Engineer: The target is a CdiI immunity protein domain-containing protein: MGFEGAVWRLMRQEELLGEIVIDEADFPWLNGRFVPTPTFSEVKPWFDASLALMEAEEYEQFDHAYERIADTLSLVAPSGPVAEFLLHISDDRAWFRWSDEPFGDG

The starting nanobody is: QVQLVESGGGVVQPGRSLRLSCAASGFIAGFNLMGWYRQAPGKQRELVARILNYGNATNYADSVKGRFTISRDNSKNTMYLQMNSLKPEDTAVYYCAATDSLRYISALKYWGQGTQVTVSS

Predicted complex (target, then binder):
């Protein structure tokens, strides 16, 4: 069984912010429908800001804006939390890539 | 260890083309951002082109837009820079660079040794 139909969860500590139901894989990216909880509204501006910076090709500013997401939220695969992720959410869509190894400074 | 090796540099006349290659010893599919940078004598290193592992996202310096094209081929583990309509101002050492960070996409971690491109009449 592939990635389609798998449910990934966006968490703030133990609080569920939303689920991602995978419907397309384009390695290394997974795409899916985002199903938010009401609490997601508290962090939605973070995703809107980071996506806008990515689309404006302002990658240095993106790195700063994305720190809040990366430092505060967790992305949880069916197999458990991942170490690092790049996640975008817009409307009812989410797309992301991940790593099971944290980024090192070398 | 990840190593990046540039090739394809040389001496060409204005208006001609060159294609640079950047071969990686690791999987380039794992990199989030890869790119080409250049440094002319007496100048700071500057971005030429970069490609994000995110759809077809590419980013070019204004001075090369419309003339240069960056691409990647994961099956060959290689990134390319097609340089058309070369000008003397393009003379520089060209470096490939990459990062495997997902959260610090602009913090390039790996650098090649460089390949010289000289455009002279």

Analyst: Every structure and binding outcome here comes from prediction rather than measurement.

Engineer: Numbering sequentially along each chain, the first design combines G30S in CDR1, R50G in CDR2 and S101K in CDR3. Gly30's backbone hydrogen-bonds to target Arg97, Arg50 lies against target Tyr59 and salt-bridges Glu60, and Ser101 touches target Phe103. Does predicted binding go down?

Analyst: Yes, it drops sharply, leaving no reliable modelled complex. Losing the salt bridge is a plausible cause, but this design cannot separate the three swaps.

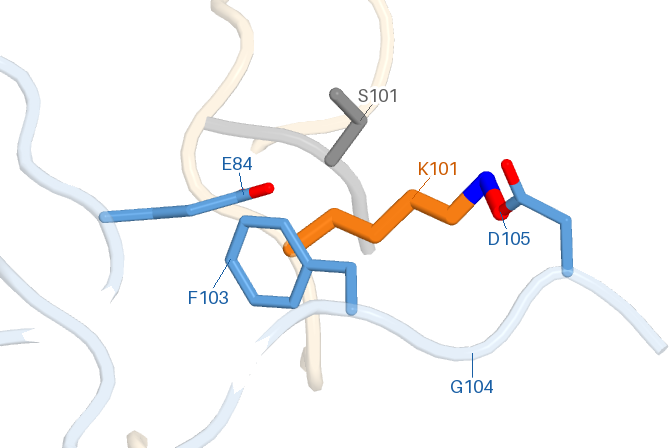
S101K near target Glu84, Phe103 and Asp105, with the old side chain gray, the new one orange and target residues blue. Throughout, dashed lines are the polar contacts of just the one model drawn; some don't hold up in repeat predictions, and the text doesn't count them.

Engineer: In CDR3, Arg103 rests against target Tyr66, Ala70 and Glu84 and forms a salt bridge with Asp71. Estimate whether R103G improves, impairs or maintains binding.

Analyst: It is predicted to impair it severely, and the binder has no dependable placement. Glycine removes both the charge and the long side chain, which probably anchor the loop to this acidic helix.

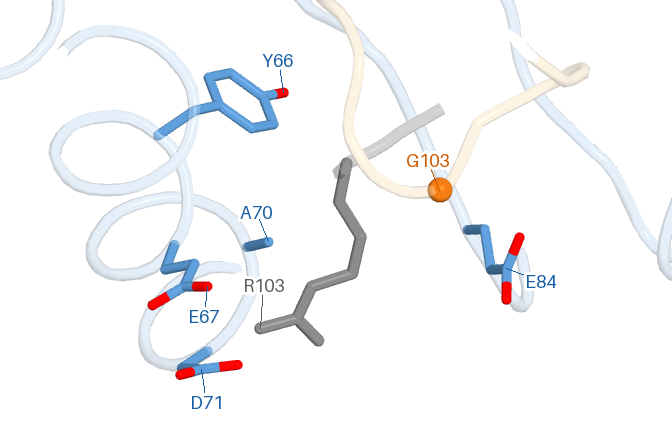
R103G beside target Tyr66, Ala70, Asp71 and Glu84.

Engineer: Take G30S alone, where glycine's backbone bonds to target Arg97. What is the predicted consequence?

Analyst: Improvement. This becomes the running best. Ser30 keeps the backbone bond, while binder Leu33 gains contact with target Tyr59 and binder Arg103 leaves target Tyr66. Those shifts don't clearly explain the gain, but the first design's collapse now points to its other swaps.

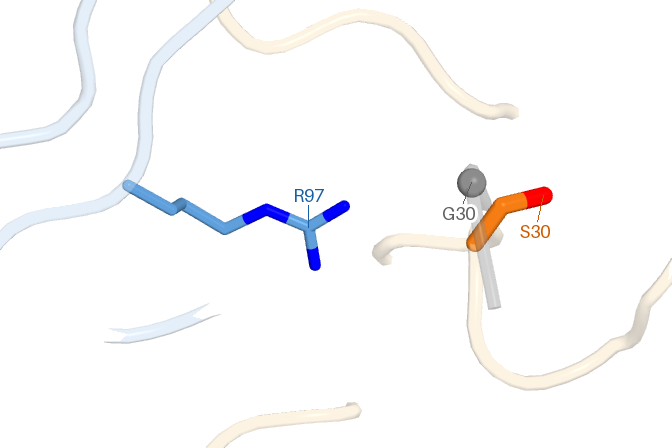
G30S beside target Arg97.

Engineer: Tyr104 in CDR3 now sits against target Asp63. If I introduce Y104H, does predicted binding go down?

Analyst: Yes, it drops. Histidine only grazes target Asp63, Glu67 and Phe103, so its smaller ring probably fills this space less well.

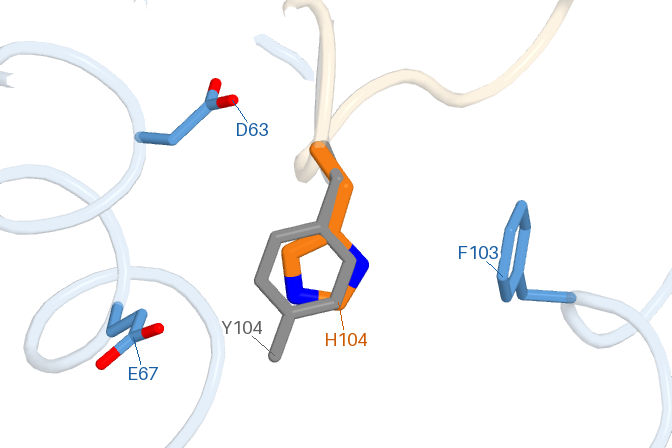
Y104H with target Asp63, Glu67 and Phe103.

Engineer: What is your estimate for R50I, replacing the arginine that meets target Tyr59 and pairs with Glu60?

Analyst: A large predicted loss of binding, with no trustworthy docked arrangement. Isoleucine is hydrophobic but, like the earlier glycine, lacks arginine's reach and positive charge, which this site appears to need.

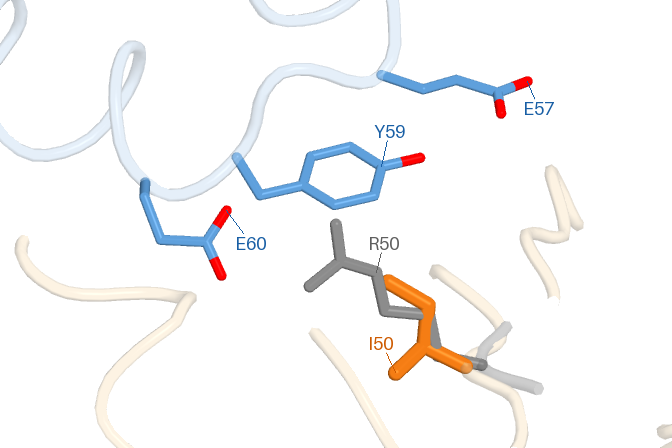
R50I with target Glu57, Tyr59 and Glu60.

Engineer: Asn32 in CDR1 only brushes target Leu86 and Arg97. Describe the predicted effect of N32V.

Analyst: Improvement. Val32 joins Ser30 in the running best. It touches the same residues just as lightly, so contacts don't explain the gain. A nonpolar, branched side chain may help shape the loop.

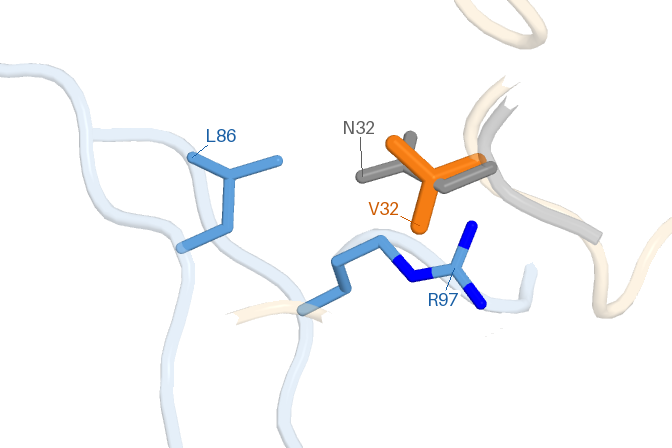
N32V near target Leu86 and Arg97.

Engineer: Next come A29Q, Y54L and L102K. Ala29 skims target Pro28 and Arg97, while Tyr54 in CDR2 meets target Trp29 and Trp95, hydrogen-bonding to the latter. Leu102 in CDR3 nestles among target Glu84, Phe85, Leu86, Arg97 and Trp98. Does predicted binding fall?

Analyst: Yes, steeply, and no convincing complex emerges. Lysine would put a charge into a largely hydrophobic patch, and leucine lacks tyrosine's ring and hydroxyl. Either could hurt, though no swap is isolated.

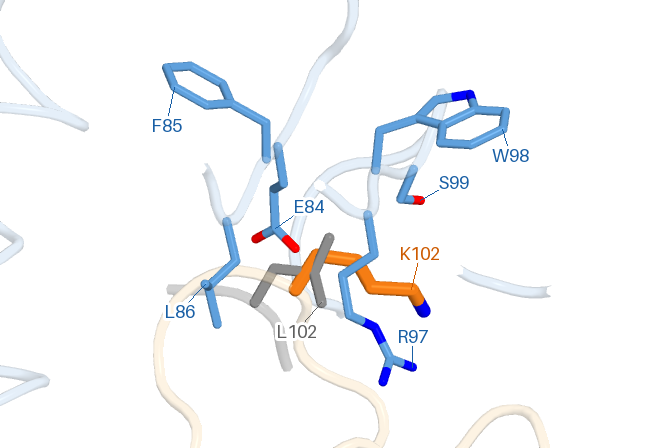
L102K among target Glu84, Phe85, Leu86, Arg97 and Trp98.

Engineer: Estimate the effect of F31Y, Y104F and A107S together. Phe31's backbone bonds to target Arg97, Tyr104 lies against target Asp63 and Phe103, and Ala107 just reaches that same aspartate.

Analyst: They are expected to impair binding. Tyr31 loses the backbone bond, and Phe104 and Ser107 only skim target Asp63. Alongside Y104H, this suggests tyrosine suits position 104, although the other swaps may contribute.

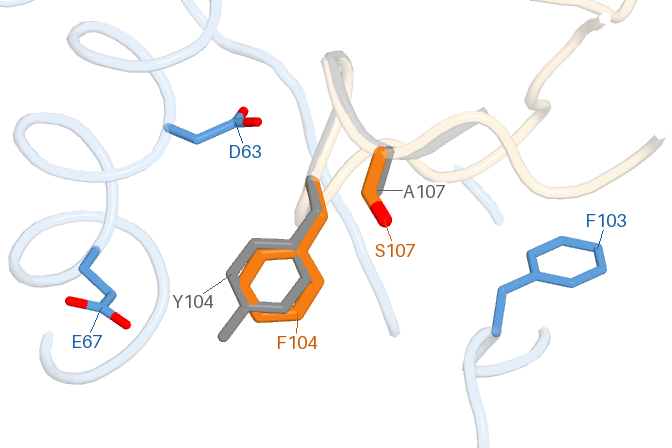
Y104F and A107S near target Asp63, Glu67 and Phe103.

Engineer: Now R103L, Y104M and S106N, all in CDR3. Arg103 contacts target Ala70 and Phe103 and pairs with Asp71; Tyr104 meets target Asp63 and Phe103. Ser106 touches target Tyr59 and Glu60 and bonds to Asp63 through backbone and side chain. A verdict on the prediction?

Analyst: Decline. It is a large one, leaving the binder's position uncertain. Losing Arg103 may be enough, as R103G suggests, and asparagine might also disturb serine's close-fitting hydrogen bonds.

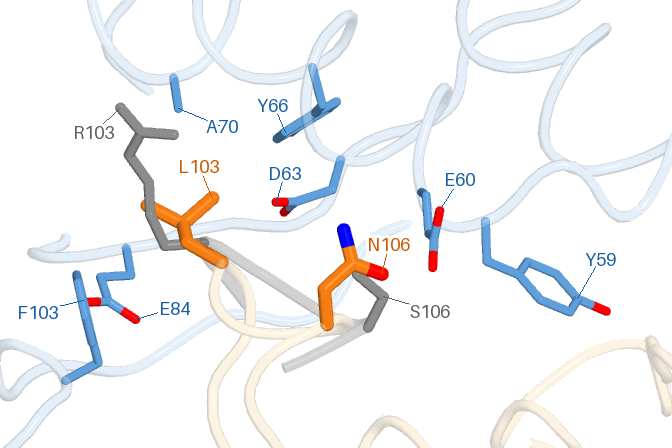
R103L and S106N with target Tyr59, Glu60, Asp63, Ala70 and Phe103.

Engineer: Ser30 and Asn53 make backbone hydrogen bonds to target Arg97 and Trp29, respectively, and Thr58 grazes target Glu57. If I introduce S30G, N53T and T58E, does predicted binding go down?

Analyst: No, it goes up, and all three enter the running best. Gly30 keeps its bond, Thr53 has no lasting contact, and Glu58 still only grazes target Glu57. Binder Tyr54 leaves target Trp95 to touch Leu86 and hydrogen-bond with His88, while binder Tyr104 gains a bond to target Glu67. The benefit may come indirectly through these tyrosines, but no single swap can take credit.

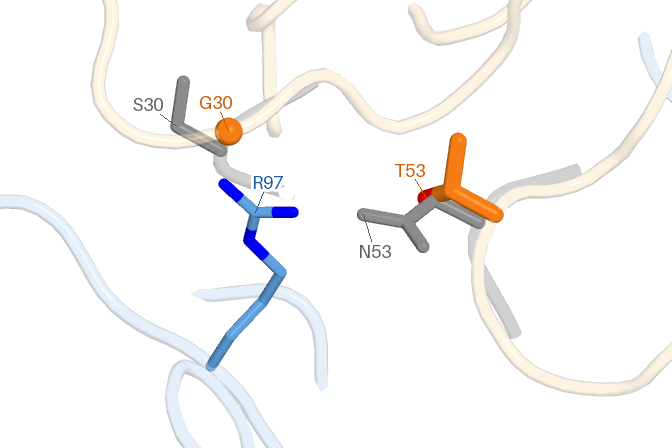
S30G and N53T with target Arg97.

Engineer: Asn59 in CDR2 hydrogen-bonds to target Glu57. Would N59S improve, impair or maintain binding?

Analyst: It is predicted to maintain it, so the running best keeps Asn59. The shorter serine hardly reaches that glutamate, while binder Tyr104 gains a backbone bond to target Asp63. The lost bond seems either minor or compensated.

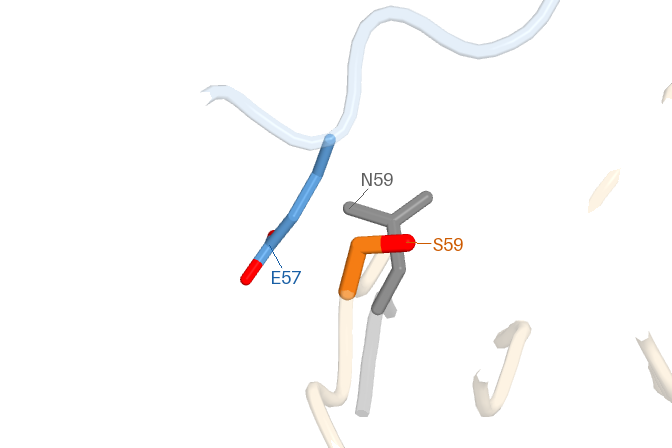
N59S beside target Glu57.

Engineer: Consider Y54P, E58T and A107R. Tyr54 sits among target Trp29, Met54, Leu86 and His88, bonding to the histidine. Glu58 and Ala107 lightly touch target Glu57 and Asp63, respectively. The predicted consequence?

Analyst: Decline. Pro54 retains only target Trp29, Thr58 and Arg107 remain peripheral, and binder Ala57 loses contact with target Glu57. The missing aromatic ring is a likely cause, though it isn't tested alone.

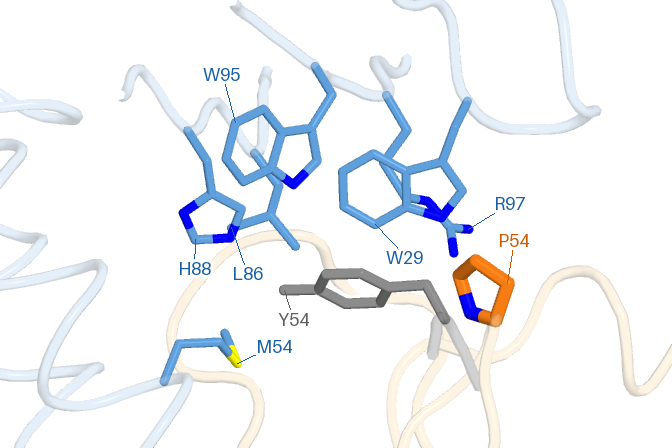
Y54P among target Trp29, Met54, Leu86 and His88.

Engineer: Ser101 in CDR3 now only brushes target Phe103. Does S101G lower predicted binding?

Analyst: No, it holds about steady, and the running best keeps serine. Glycine makes no consistent target contact, suggesting the serine side chain contributes little.

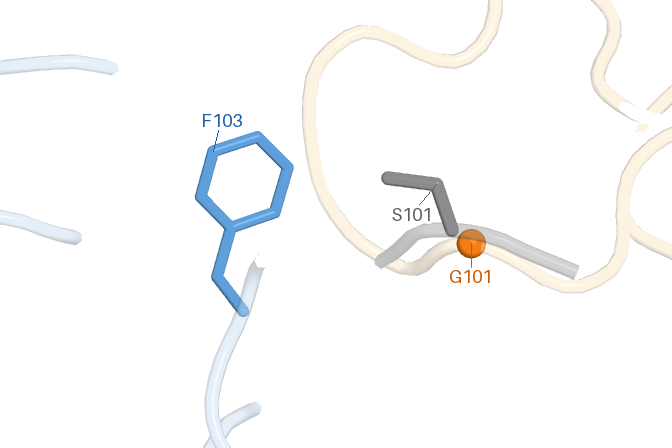
S101G near target Phe103.

Engineer: Val32 remains in light contact with target Leu86 and Arg97. What do you estimate for the reversal, V32N?

Analyst: Weaker predicted binding, so valine stays. Asn32 skims target Trp29, Leu86 and Arg97. Binder Phe31 loses its backbone bond to target Arg97, and binder Tyr54 trades target Met54 and Leu86 for Trp95. Valine may therefore help by positioning its neighbors.

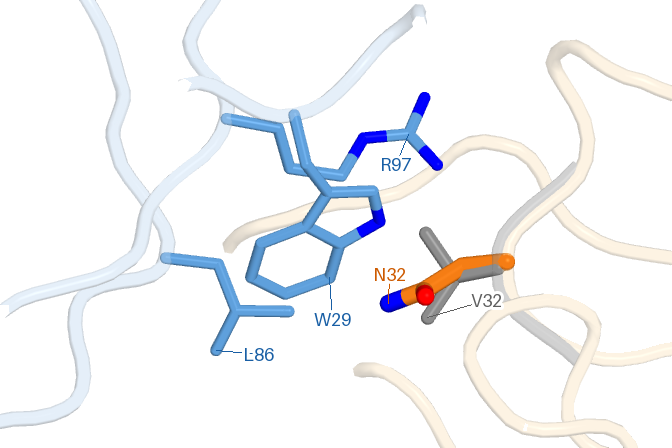
V32N near target Trp29, Leu86 and Arg97.

Engineer: Take Y54F, L102I and I105L. Tyr54 bonds to target His88 beside Trp29, Met54 and Leu86. Leu102 contacts the target strands at Glu84 to Leu86 and Arg97 to Ser99. Ile105 meets target Met54, Tyr59 and Phe62, with a backbone bond to Asp63. Sum up the prediction.

Analyst: A steep decline, with no credible bound arrangement. These swaps only remove a hydroxyl and move side-chain branches, so exact shape or the hydrogen bond probably matters. Their individual shares are unknown.

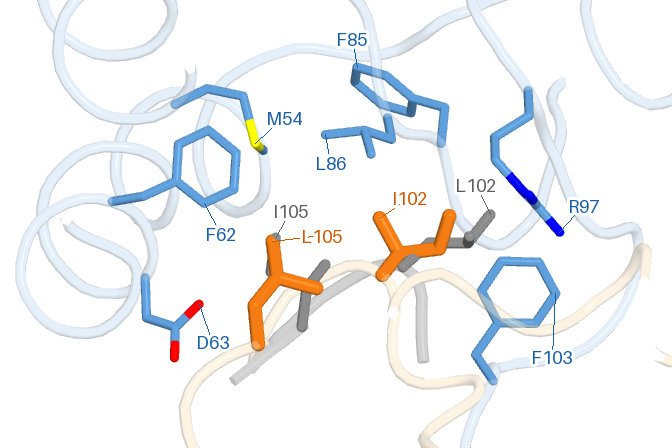
L102I and I105L with target Met54, Phe62, Phe85, Leu86 and Arg97.

Engineer: Gly30 has its backbone bond to target Arg97. If I introduce G30W, does predicted binding go down?

Analyst: No, it stays about level, and glycine is retained. Tryptophan keeps the bond and lies against target Phe27 and Pro28, but binder Phe31 loses its own bond to target Arg97. The effects may cancel.

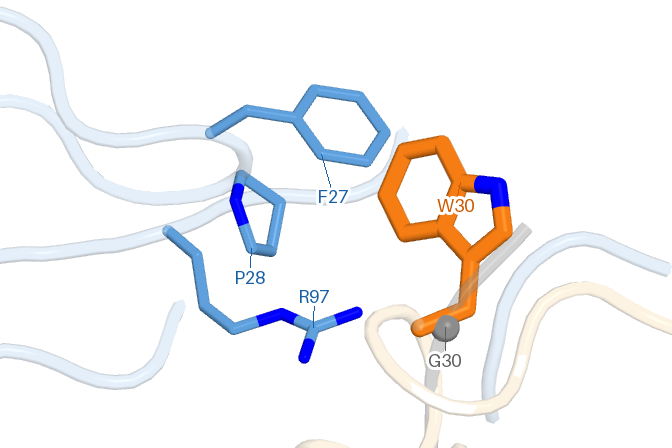
G30W with target Phe27, Pro28 and Arg97.

Engineer: Which design ranks highest overall?

Analyst: The one carrying N32V, N53T and T58E, with position 30 back at glycine. It is predicted to bind far better than the start, with a confidently modelled interface: QVQLVESGGGVVQPGRSLRLSCAASGFIAGFVLMGWYRQAPGKQRELVARILTYGNAENYADSVKGRFTISRDNSKNTMYLQMNSLKPEDTAVYYCAATDSLRYISALKYWGQGTQVTVSS

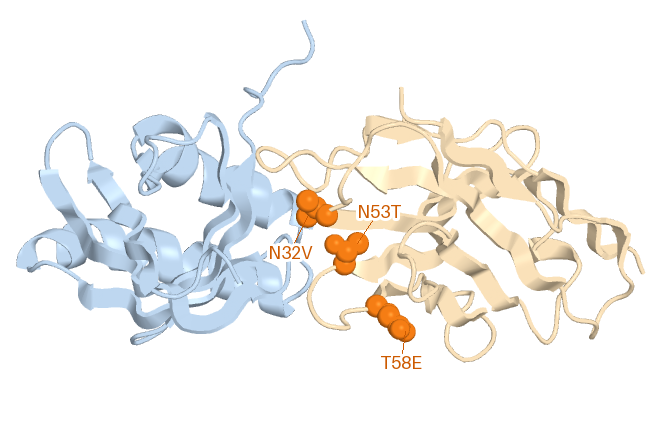
The whole final complex, with the target pale blue, the binder pale orange and side chains that differ from the start as orange spheres.

Engineer: What does this target want from a binder?

Analyst: The predictions favor arginines at binder positions 50 and 103, pairing with Glu60 and Asp71 on the target's acidic helical surface. They favor close hydrophobic fits, with Leu102 against the target's strands and Ile105 beside its Met54, Tyr59 and Phe62. Tyrosines at 54 and 104 combine ring packing with bonds to target His88 and Glu67, and the small Ser106 bonds to target Asp63. Support for positions 54, 102, 105 and 106 comes only from contacts and combined swaps.

Around that core, the predictions favor binder Val32, and Thr53 with Glu58 as part of a combined change, while positions 30, 59 and 101 tolerate some variation. They argue against removing either arginine, shrinking the tyrosines, putting charge at position 102, or assuming that similar side chains are interchangeable in the core.